A tryptophan, set in a strand and within reach of a binding partner, is the most distinctive residue of this site on a DUF2442 domain-containing protein from Gammaproteobacteria. The binder is an antibody Fv. All structures and binding outcomes here are computational predictions, not experimental measurements.

Target sequence, possibly one domain of the protein: MTSLNSTNFNMSIDVKFAQAFELEIWVKTNAGHRIIQLNSRDEHTAACTDDAPYIECGLDAALHDEEWHTLSGNLAAFVSAISGLTLQKVQSIIVRGNGRVDNITLSP

Starting antibody: VH: QVQLVQSGSELKKPGASVKVSCKASEYIFMHHVMNWVKQAPGQGFEWMGWIFTRYGYITYAQGFTGRFVFSLDTSVSTAYLQISSLKAEDTATYYCANQNSSGKEYWGQGTTVTVSS VL: DVVMTQTPPSLPVNPGEPASISCRSSQSDLDSKTKTYIHWYLQKPGQSPQLLIYKDSNRYSGVPDRFSGSGSGTDFTLKISWVEAEDVGVYFCSQSVGASRTFGGGTKLEIK

The prefixes H: and L: mark the heavy and light chains, and unprefixed residues belong to the target. Numbering runs sequentially along each chain rather than following an antibody scheme.

In the starting model, CDR-H2 gathers around that tryptophan, Trp26, while CDR-H1 and CDR-H3 meet Tyr54. The light chain follows the stretch from Cys48 to Ala52 and reaches Glu56 and Ile82. This design is the current lead until a variant surpasses it.

## Variant 1: CDR-H2 and CDR-L1

H:tryptophan 50 becomes phenylalanine, H:phenylalanine 52 becomes valine and L:threonine 34 becomes valine. The modelled interaction gets much weaker, and no reliable pose emerges. In the current lead, H:Trp50 covers Ala52 and Pro53, H:Phe52 lies among Trp26, His33, Ile35 and Pro53, and L:Thr34 contacts Ile82. Shrinking both aromatics plausibly leaves a largely nonpolar patch underfilled, though the substitutions cannot be separated.

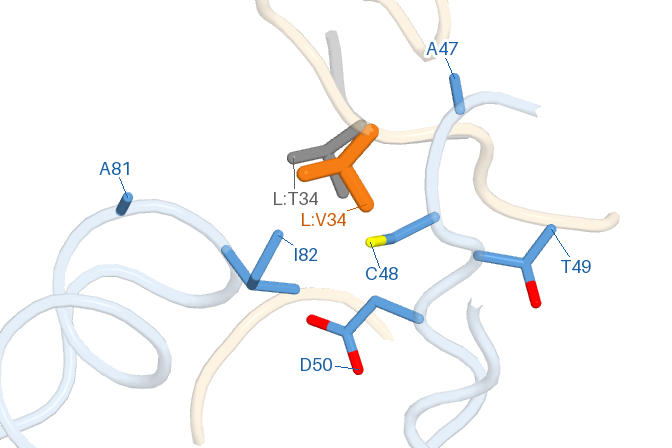
L:threonine 34 to valine near Ala81 and Ile82, with the old side chain gray, the new one orange and target residues blue. The close-ups each come from a single predicted structure, whose polar contacts are dashed; the description keeps to bonds found in a majority of the models.

## Variant 2: CDR-H2 and CDR-H3

Changing H:tyrosine 55 to glycine and H:asparagine 100 to leucine is disfavored by the calculation. The tyrosine rests against Trp26 and hydrogen-bonds to Ser92, and glycine does neither. H:100 only grazes Tyr54 in either form, so the missing tyrosine is the likelier cause.

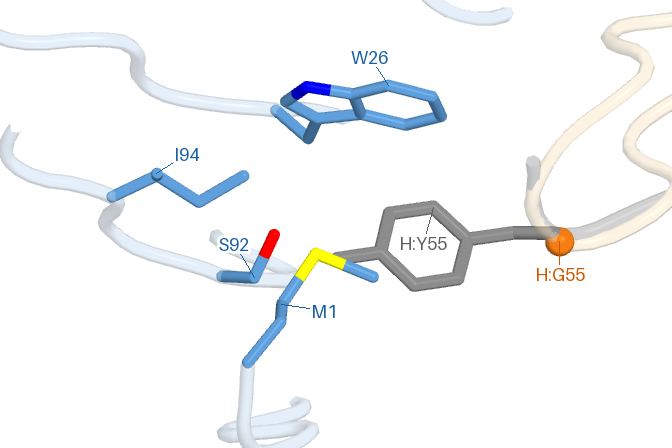
H:tyrosine 55 to glycine, with Trp26, Ser92 and Ile94.

## Variant 3: CDR-H3, CDR-L1 and CDR-L3

With H:glycine 103 to proline, L:threonine 36 to arginine and L:glycine 98 to alanine, the modelled interface deteriorates. Neither the proline nor the arginine finds a lasting partner, and L:Ala98 lacks the glycine's backbone hydrogen bond to Arg34. Contacts from H:Val33 to Tyr54 and L:Lys35 to Thr49 also disappear. Replacing flexible glycines may restrict the shapes these loops can take.

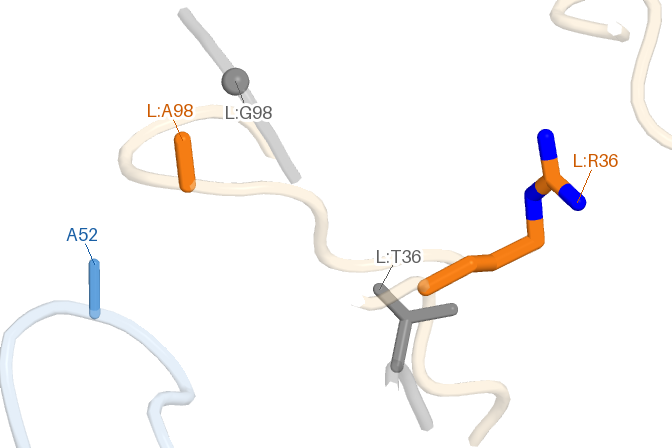
L:glycine 98 to alanine and L:threonine 36 to arginine, with Ala52 drawn and the old binder laid onto the new pose.

## Variant 4: CDR-H2, CDR-H3 and CDR-L1

This variant takes H:tryptophan 50 to glycine, H:serine 101 to tryptophan and L:lysine 35 to tryptophan. It is strongly disfavored by the calculation, which cannot place it with confidence. Glycine removes the ring over Ala52 and Pro53. Meanwhile, bulky rings arrive where H:Ser101 meets Tyr54 and where the L:Lys35 backbone pairs with Cys48 and Asp50. A cavity, crowding or both could be responsible.

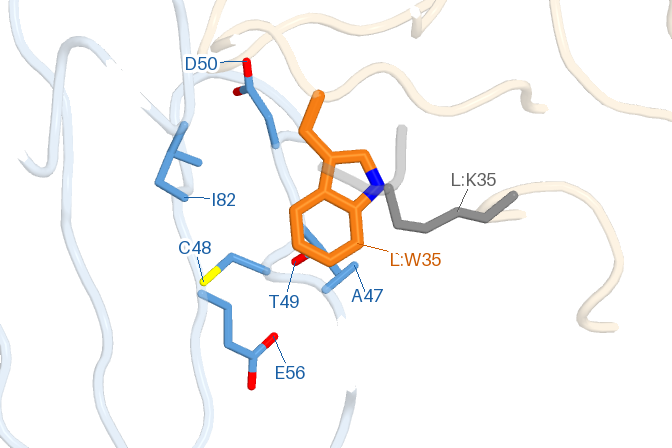
L:lysine 35 to tryptophan near Cys48, Thr49 and Asp50, with the variant laid onto the earlier design's pose.

## Variant 5: CDR-H1, CDR-H2 and CDR-L1

After H:histidine 32 to threonine, H:tyrosine 57 to asparagine and L:serine 32 to glycine, the modelled interface deteriorates sharply. H:Tyr57 spans Trp26, His33 and Gln91, whereas asparagine reaches only His33, albeit with a new hydrogen bond. The other two positions have only marginal contacts, which suggests that the polar bond is poor compensation for a broad ring.

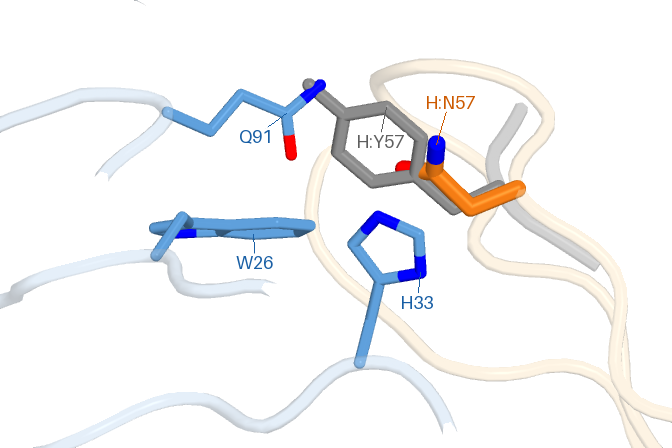
H:tyrosine 57 to asparagine, with Trp26, His33 and Gln91.

## Variant 6: CDR-H1 and CDR-L1

H:histidine 31 goes to asparagine and L:threonine 34 to valine, and the modelled interaction gets stronger. Valine gives up threonine's hydrogen bond to the Ile82 backbone but stays against that residue, a natural partner for a nonpolar side chain. H:Asn31 has no persistent contact, yet neighbouring H:His32 now meets Trp26 and hydrogen-bonds to Tyr54. A backbone bond to Tyr54 also passes from H:Gln99 to H:Ser101.

Either substitution could be responsible, and both carry forward in the current lead. The valine's presence here also points to the heavy-chain substitutions as the trouble in variant 1.

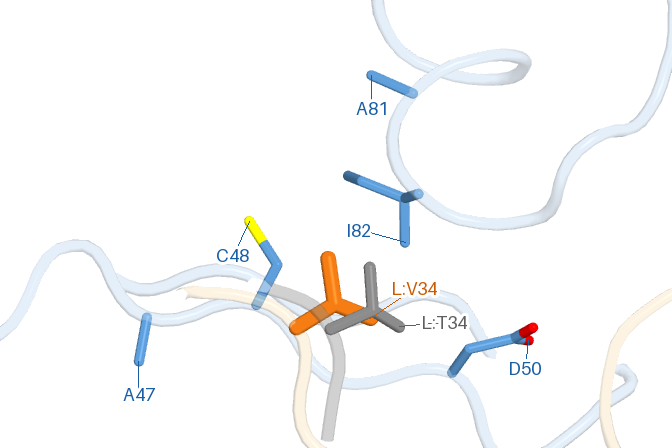
L:threonine 34 to valine, with Ala47, Cys48, Asp50, Ala81 and Ile82.

## Variant 7: CDR-H3 and CDR-L1

Pairing H:asparagine 100 to aspartate with L:tyrosine 37 to glycine makes the modelled interaction far weaker, leaving no trustworthy pose. In the current lead, L:Tyr37 lies over Thr49 and Asp51, while H:Asn100 is peripheral. Removing the whole side chain at L:37 may open a gap or loosen the loop, though the added charge could contribute.

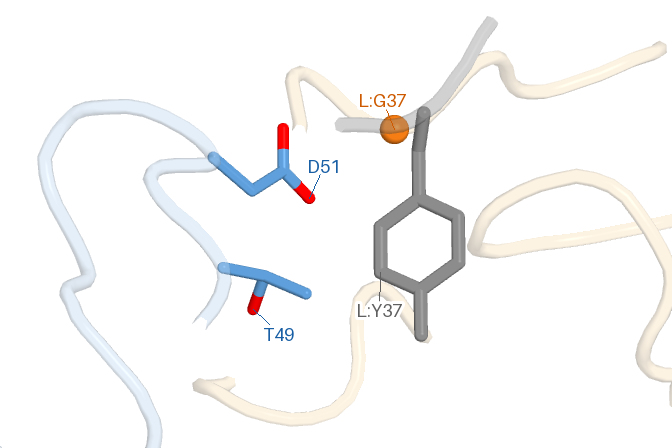
L:tyrosine 37 to glycine, with Thr49 and Asp51.

## Variant 8: CDR-H2, CDR-L1 and CDR-L3

The combination of H:threonine 53 to leucine, L:tyrosine 37 to valine and L:serine 96 to glycine is favored by the calculation. Valine still contacts Thr49 and Asp51, so a compact side chain appears sufficient there. L:Gly96 keeps the backbone pairing with Ala52 while shedding serine's other contacts with it. H:53 stays clear of the target in both forms.

Elsewhere, H:Asn31 gains hydrogen bonds to Glu24 and, through backbone, to Tyr54, while H:His32 loses its contacts with Trp26 and Ile35 and its bond to Tyr54. Smaller light-chain residues may let the Fv settle differently, but no substitution is isolated. All three enter the current lead.

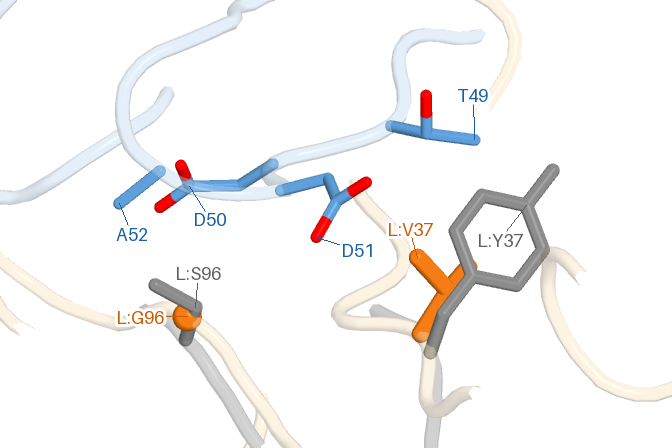
L:tyrosine 37 to valine and L:serine 96 to glycine, with Thr49, Asp50, Asp51 and Ala52.

## Variant 9: CDR-H1, CDR-H3 and CDR-L1

H:methionine 30 to threonine, H:asparagine 100 to aspartate and L:aspartate 29 to histidine leave the modelled interaction essentially unchanged. The histidine adds a hydrogen bond to the Ile82 backbone, but L:Lys55 loses its bond to Thr49, and both heavy-chain positions remain at the fringe. Gains and losses may cancel, and the current lead stays. Aspartate is tolerated in this company, which makes the glycine more suspect in variant 7.

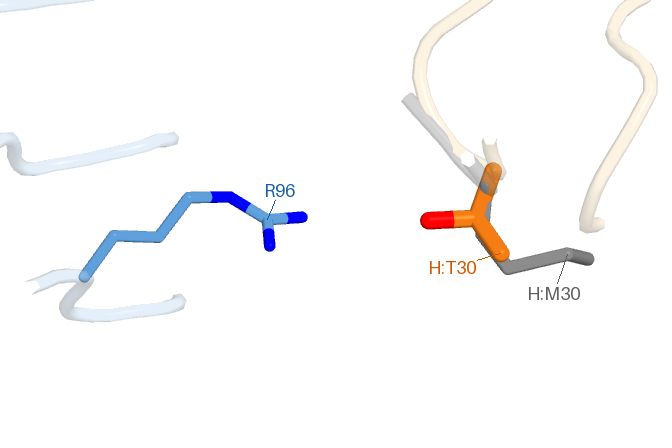
H:methionine 30 to threonine, with Arg96.

## Variant 10: CDR-L1 and CDR-L3

With L:histidine 39 to serine, L:glycine 96 to threonine and L:glycine 98 to serine, the modelled interface deteriorates greatly. Serine appears too short to replace the histidine's hydrogen bond to Asp51. L:Thr96 touches Ala52 but forfeits the backbone pairing, perhaps because its branched side chain needs room. L:Ser98 preserves the bond to Arg34, so suspicion falls on the other two.

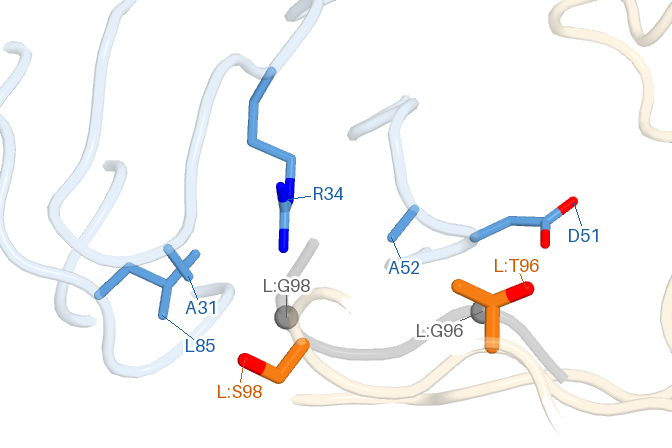
L:glycine 98 to serine and L:glycine 96 to threonine, with Arg34, Asp51 and Ala52.

## Variant 11: CDR-H1 and CDR-H3

When H:histidine 32 becomes asparagine and H:asparagine 100 becomes aspartate, the modelled interaction gets weaker. Both positions merely brush Tyr54 before and after, so the contacts do not explain the result.

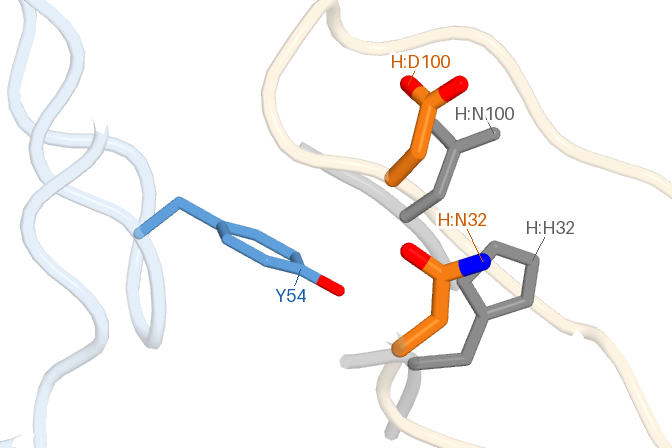
H:histidine 32 to asparagine and H:asparagine 100 to aspartate, with Tyr54.

## Variant 12: All three heavy-chain loops

Together, H:methionine 30 to leucine, H:tyrosine 57 to lysine and H:glutamine 99 to arginine are heavily disfavored by the calculation. H:Arg99 keeps the glutamine's Tyr54 contacts and adds salt bridges to Asp51 and Glu56, while H:30 remains marginal. However, H:Lys57 retains only His33, giving up Trp26 and Gln91, and H:Asn31 loses its bonds to Glu24 and Tyr54. As in variant 5, new polar contacts seem unable to offset the missing ring.

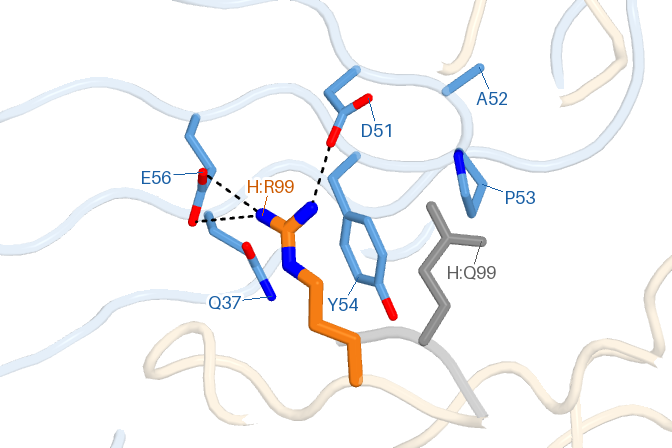
H:glutamine 99 to arginine, with Asp51, Tyr54 and Glu56.

## Variant 13: CDR-H1 and CDR-L1

With H:histidine 32 to asparagine and L:lysine 33 to asparagine, the modelled interface holds about level. L:Asn33 loses the lysine's backbone pairing with Cys48 and only skims Ala81, so that bond looks dispensable here. H:32 still just brushes Tyr54. Each substitution from variant 11 has now appeared in a neutral variant, suggesting that their effects depend on context. Neither substitution is kept.

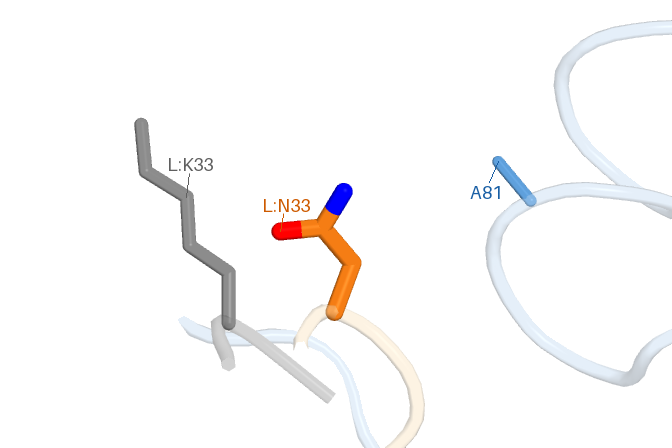
L:lysine 33 to asparagine, with Ala81.

## Variant 14: CDR-H2 and CDR-L3

H:tyrosine 55 to leucine, together with L:glycine 96 back to serine, gives a weaker modelled interaction. Leucine still meets Trp26 but has no hydroxyl for Ser92, and nearby H:Arg54 loses Ile94. L:Ser96 regains its extra contacts with Ala52. The result echoes variant 2 in suggesting that the tyrosine's hydrogen bond matters, though the return to serine may also carry a cost.

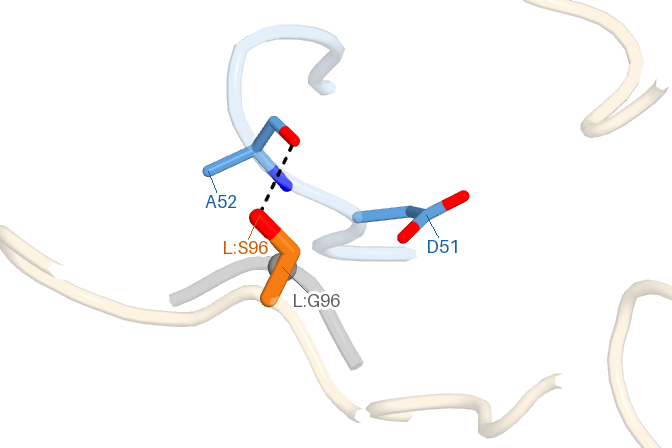
L:glycine 96 to serine, with Asp51 and Ala52.

## Variant 15: CDR-H1 and CDR-H3

Changing H:valine 33 to tyrosine and H:asparagine 100 to methionine makes the modelled interaction much weaker. Tyrosine still contacts Pro53 and Tyr54 but lacks the valine's backbone bond to Tyr54, and H:100 stays peripheral. H:Asn31 loses its bonds to Glu24 and Tyr54, while L:Arg101 gains a salt bridge to Asp51. The larger ring may be pushing the Fv out of position.

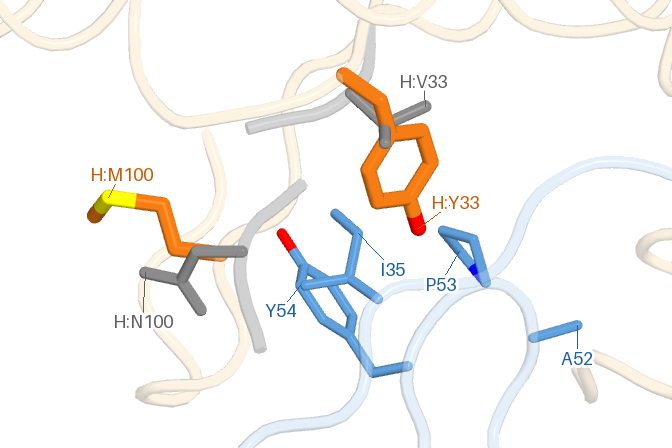
H:valine 33 to tyrosine and H:asparagine 100 to methionine, with Ile35, Pro53 and Tyr54.

## Variant 16: CDR-H2

H:phenylalanine 52 becomes glutamate and H:tyrosine 57 becomes isoleucine, and the modelled interface deteriorates severely. Glutamate keeps Trp26 but loses His33, Ile35 and Pro53, a largely nonpolar setting that should suit a charge poorly. Isoleucine reaches only His33, suggesting that hydrophobicity alone cannot replace the tyrosine's span. Again, H:Asn31 lets go as L:Arg101 pairs with Asp51.

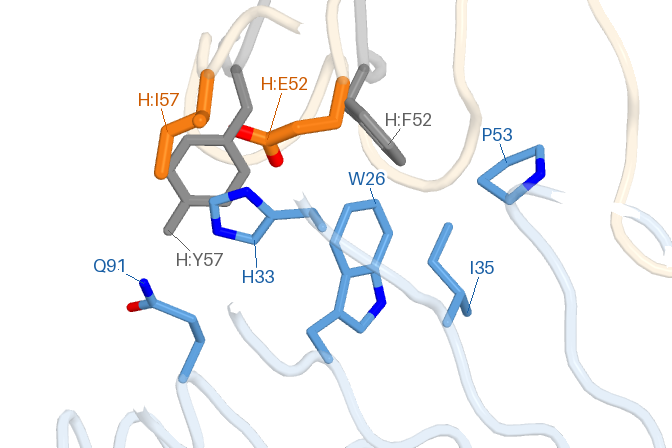
H:phenylalanine 52 to glutamate and H:tyrosine 57 to isoleucine, with Trp26, His33, Ile35, Pro53 and Gln91.

## Variant 17: CDR-L2 and CDR-L3

L:lysine 55 to proline with L:glycine 96 to asparagine is strongly disfavored by the calculation, and the pose becomes uncertain. Proline can supply neither the lysine's salt bridge to Glu56 nor its hydrogen bond to Thr49. Asparagine adds bulk where the backbone pairs with Ala52. Either could account for the result.

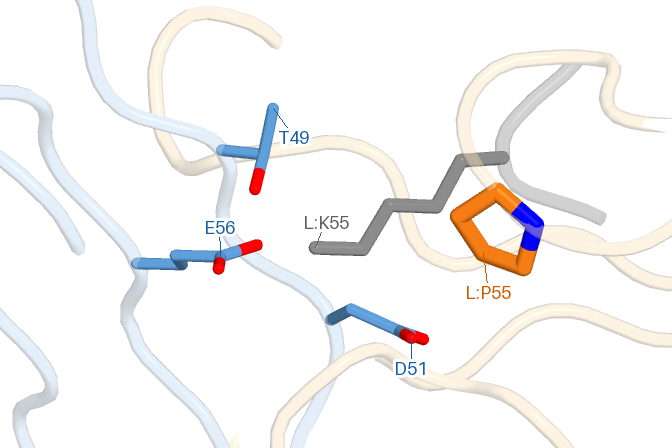
L:lysine 55 to proline near Thr49, Asp51 and Glu56, with the variant laid onto the earlier design's pose.

## Variant 18: CDR-H2 and CDR-H3

With H:arginine 54 to leucine and H:asparagine 100 to aspartate, the modelled interaction gets weaker. Leucine removes a positive charge close to Arg96, which might be expected to help. It keeps Trp26 but exchanges Ile94 for Met1, and L:Lys55 loses its bond to Thr49. Arginine's reach may outweigh the repulsion, although the aspartate, still only grazing Tyr54, could share the blame.

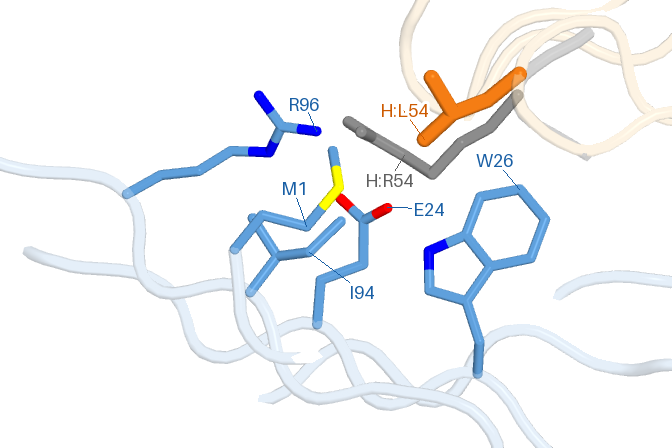
H:arginine 54 to leucine, with Met1, Trp26, Ile94 and Arg96.

## The resulting design

Variant 8 is the best overall, with a confidently modelled interface and a predicted interaction far stronger than at the start. It carries H:Asn31, H:Leu53, L:Val34, L:Val37 and L:Gly96.

Final antibody: VH: QVQLVQSGSELKKPGASVKVSCKASEYIFMNHVMNWVKQAPGQGFEWMGWIFLRYGYITYAQGFTGRFVFSLDTSVSTAYLQISSLKAEDTATYYCANQNSSGKEYWGQGTTVTVSS VL: DVVMTQTPPSLPVNPGEPASISCRSSQSDLDSKVKTVIHWYLQKPGQSPQLLIYKDSNRYSGVPDRFSGSGSGTDFTLKISWVEAEDVGVYFCSQGVGASRTFGGGTKLEIK

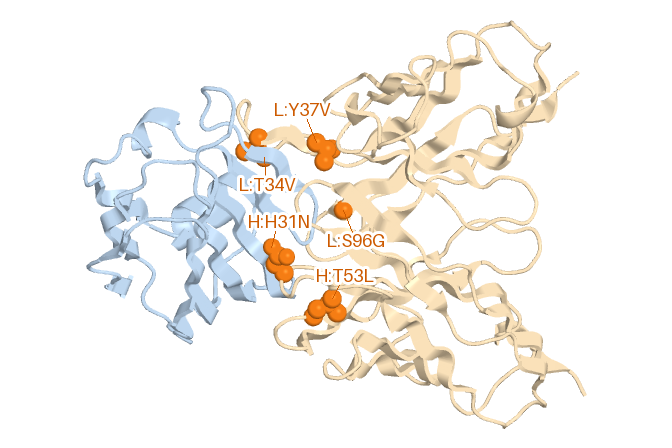
The whole final complex, with the target pale blue, the binder pale orange and side chains that differ from the start as orange spheres.

## What the target wants

Every variant combines substitutions, so preferences at single positions are inferences. The predictions favor an aromatic CDR-H2 over the surface from Trp26 to Pro53: tryptophan at H:50, phenylalanine at H:52, and tyrosines at H:55 and H:57, whose hydroxyls can reach Ser92 and Gln91. The long H:Arg54 appears worth keeping despite nearby Arg96. Around Tyr54, the favored design has compact residues at H:33 and H:101, with H:Asn31 bridging to Glu24.

On the light chain, the predictions favor L:His39 for Asp51 and L:Lys55 for Glu56. Valine suits L:34 against Ile82 and L:37 against Thr49, while glycine at L:96 leaves the backbone free to pair with Ala52.

The calculation disfavors variants that strip the CDR-H2 rings, enlarge H:33 or L:96, or remove the L:37 side chain altogether. No variant that alters H:100 improves the modelled interface. New salt bridges to Asp51 do not rescue designs that lose heavy-chain contacts, so the predictions favor preserving that fit before adding charge.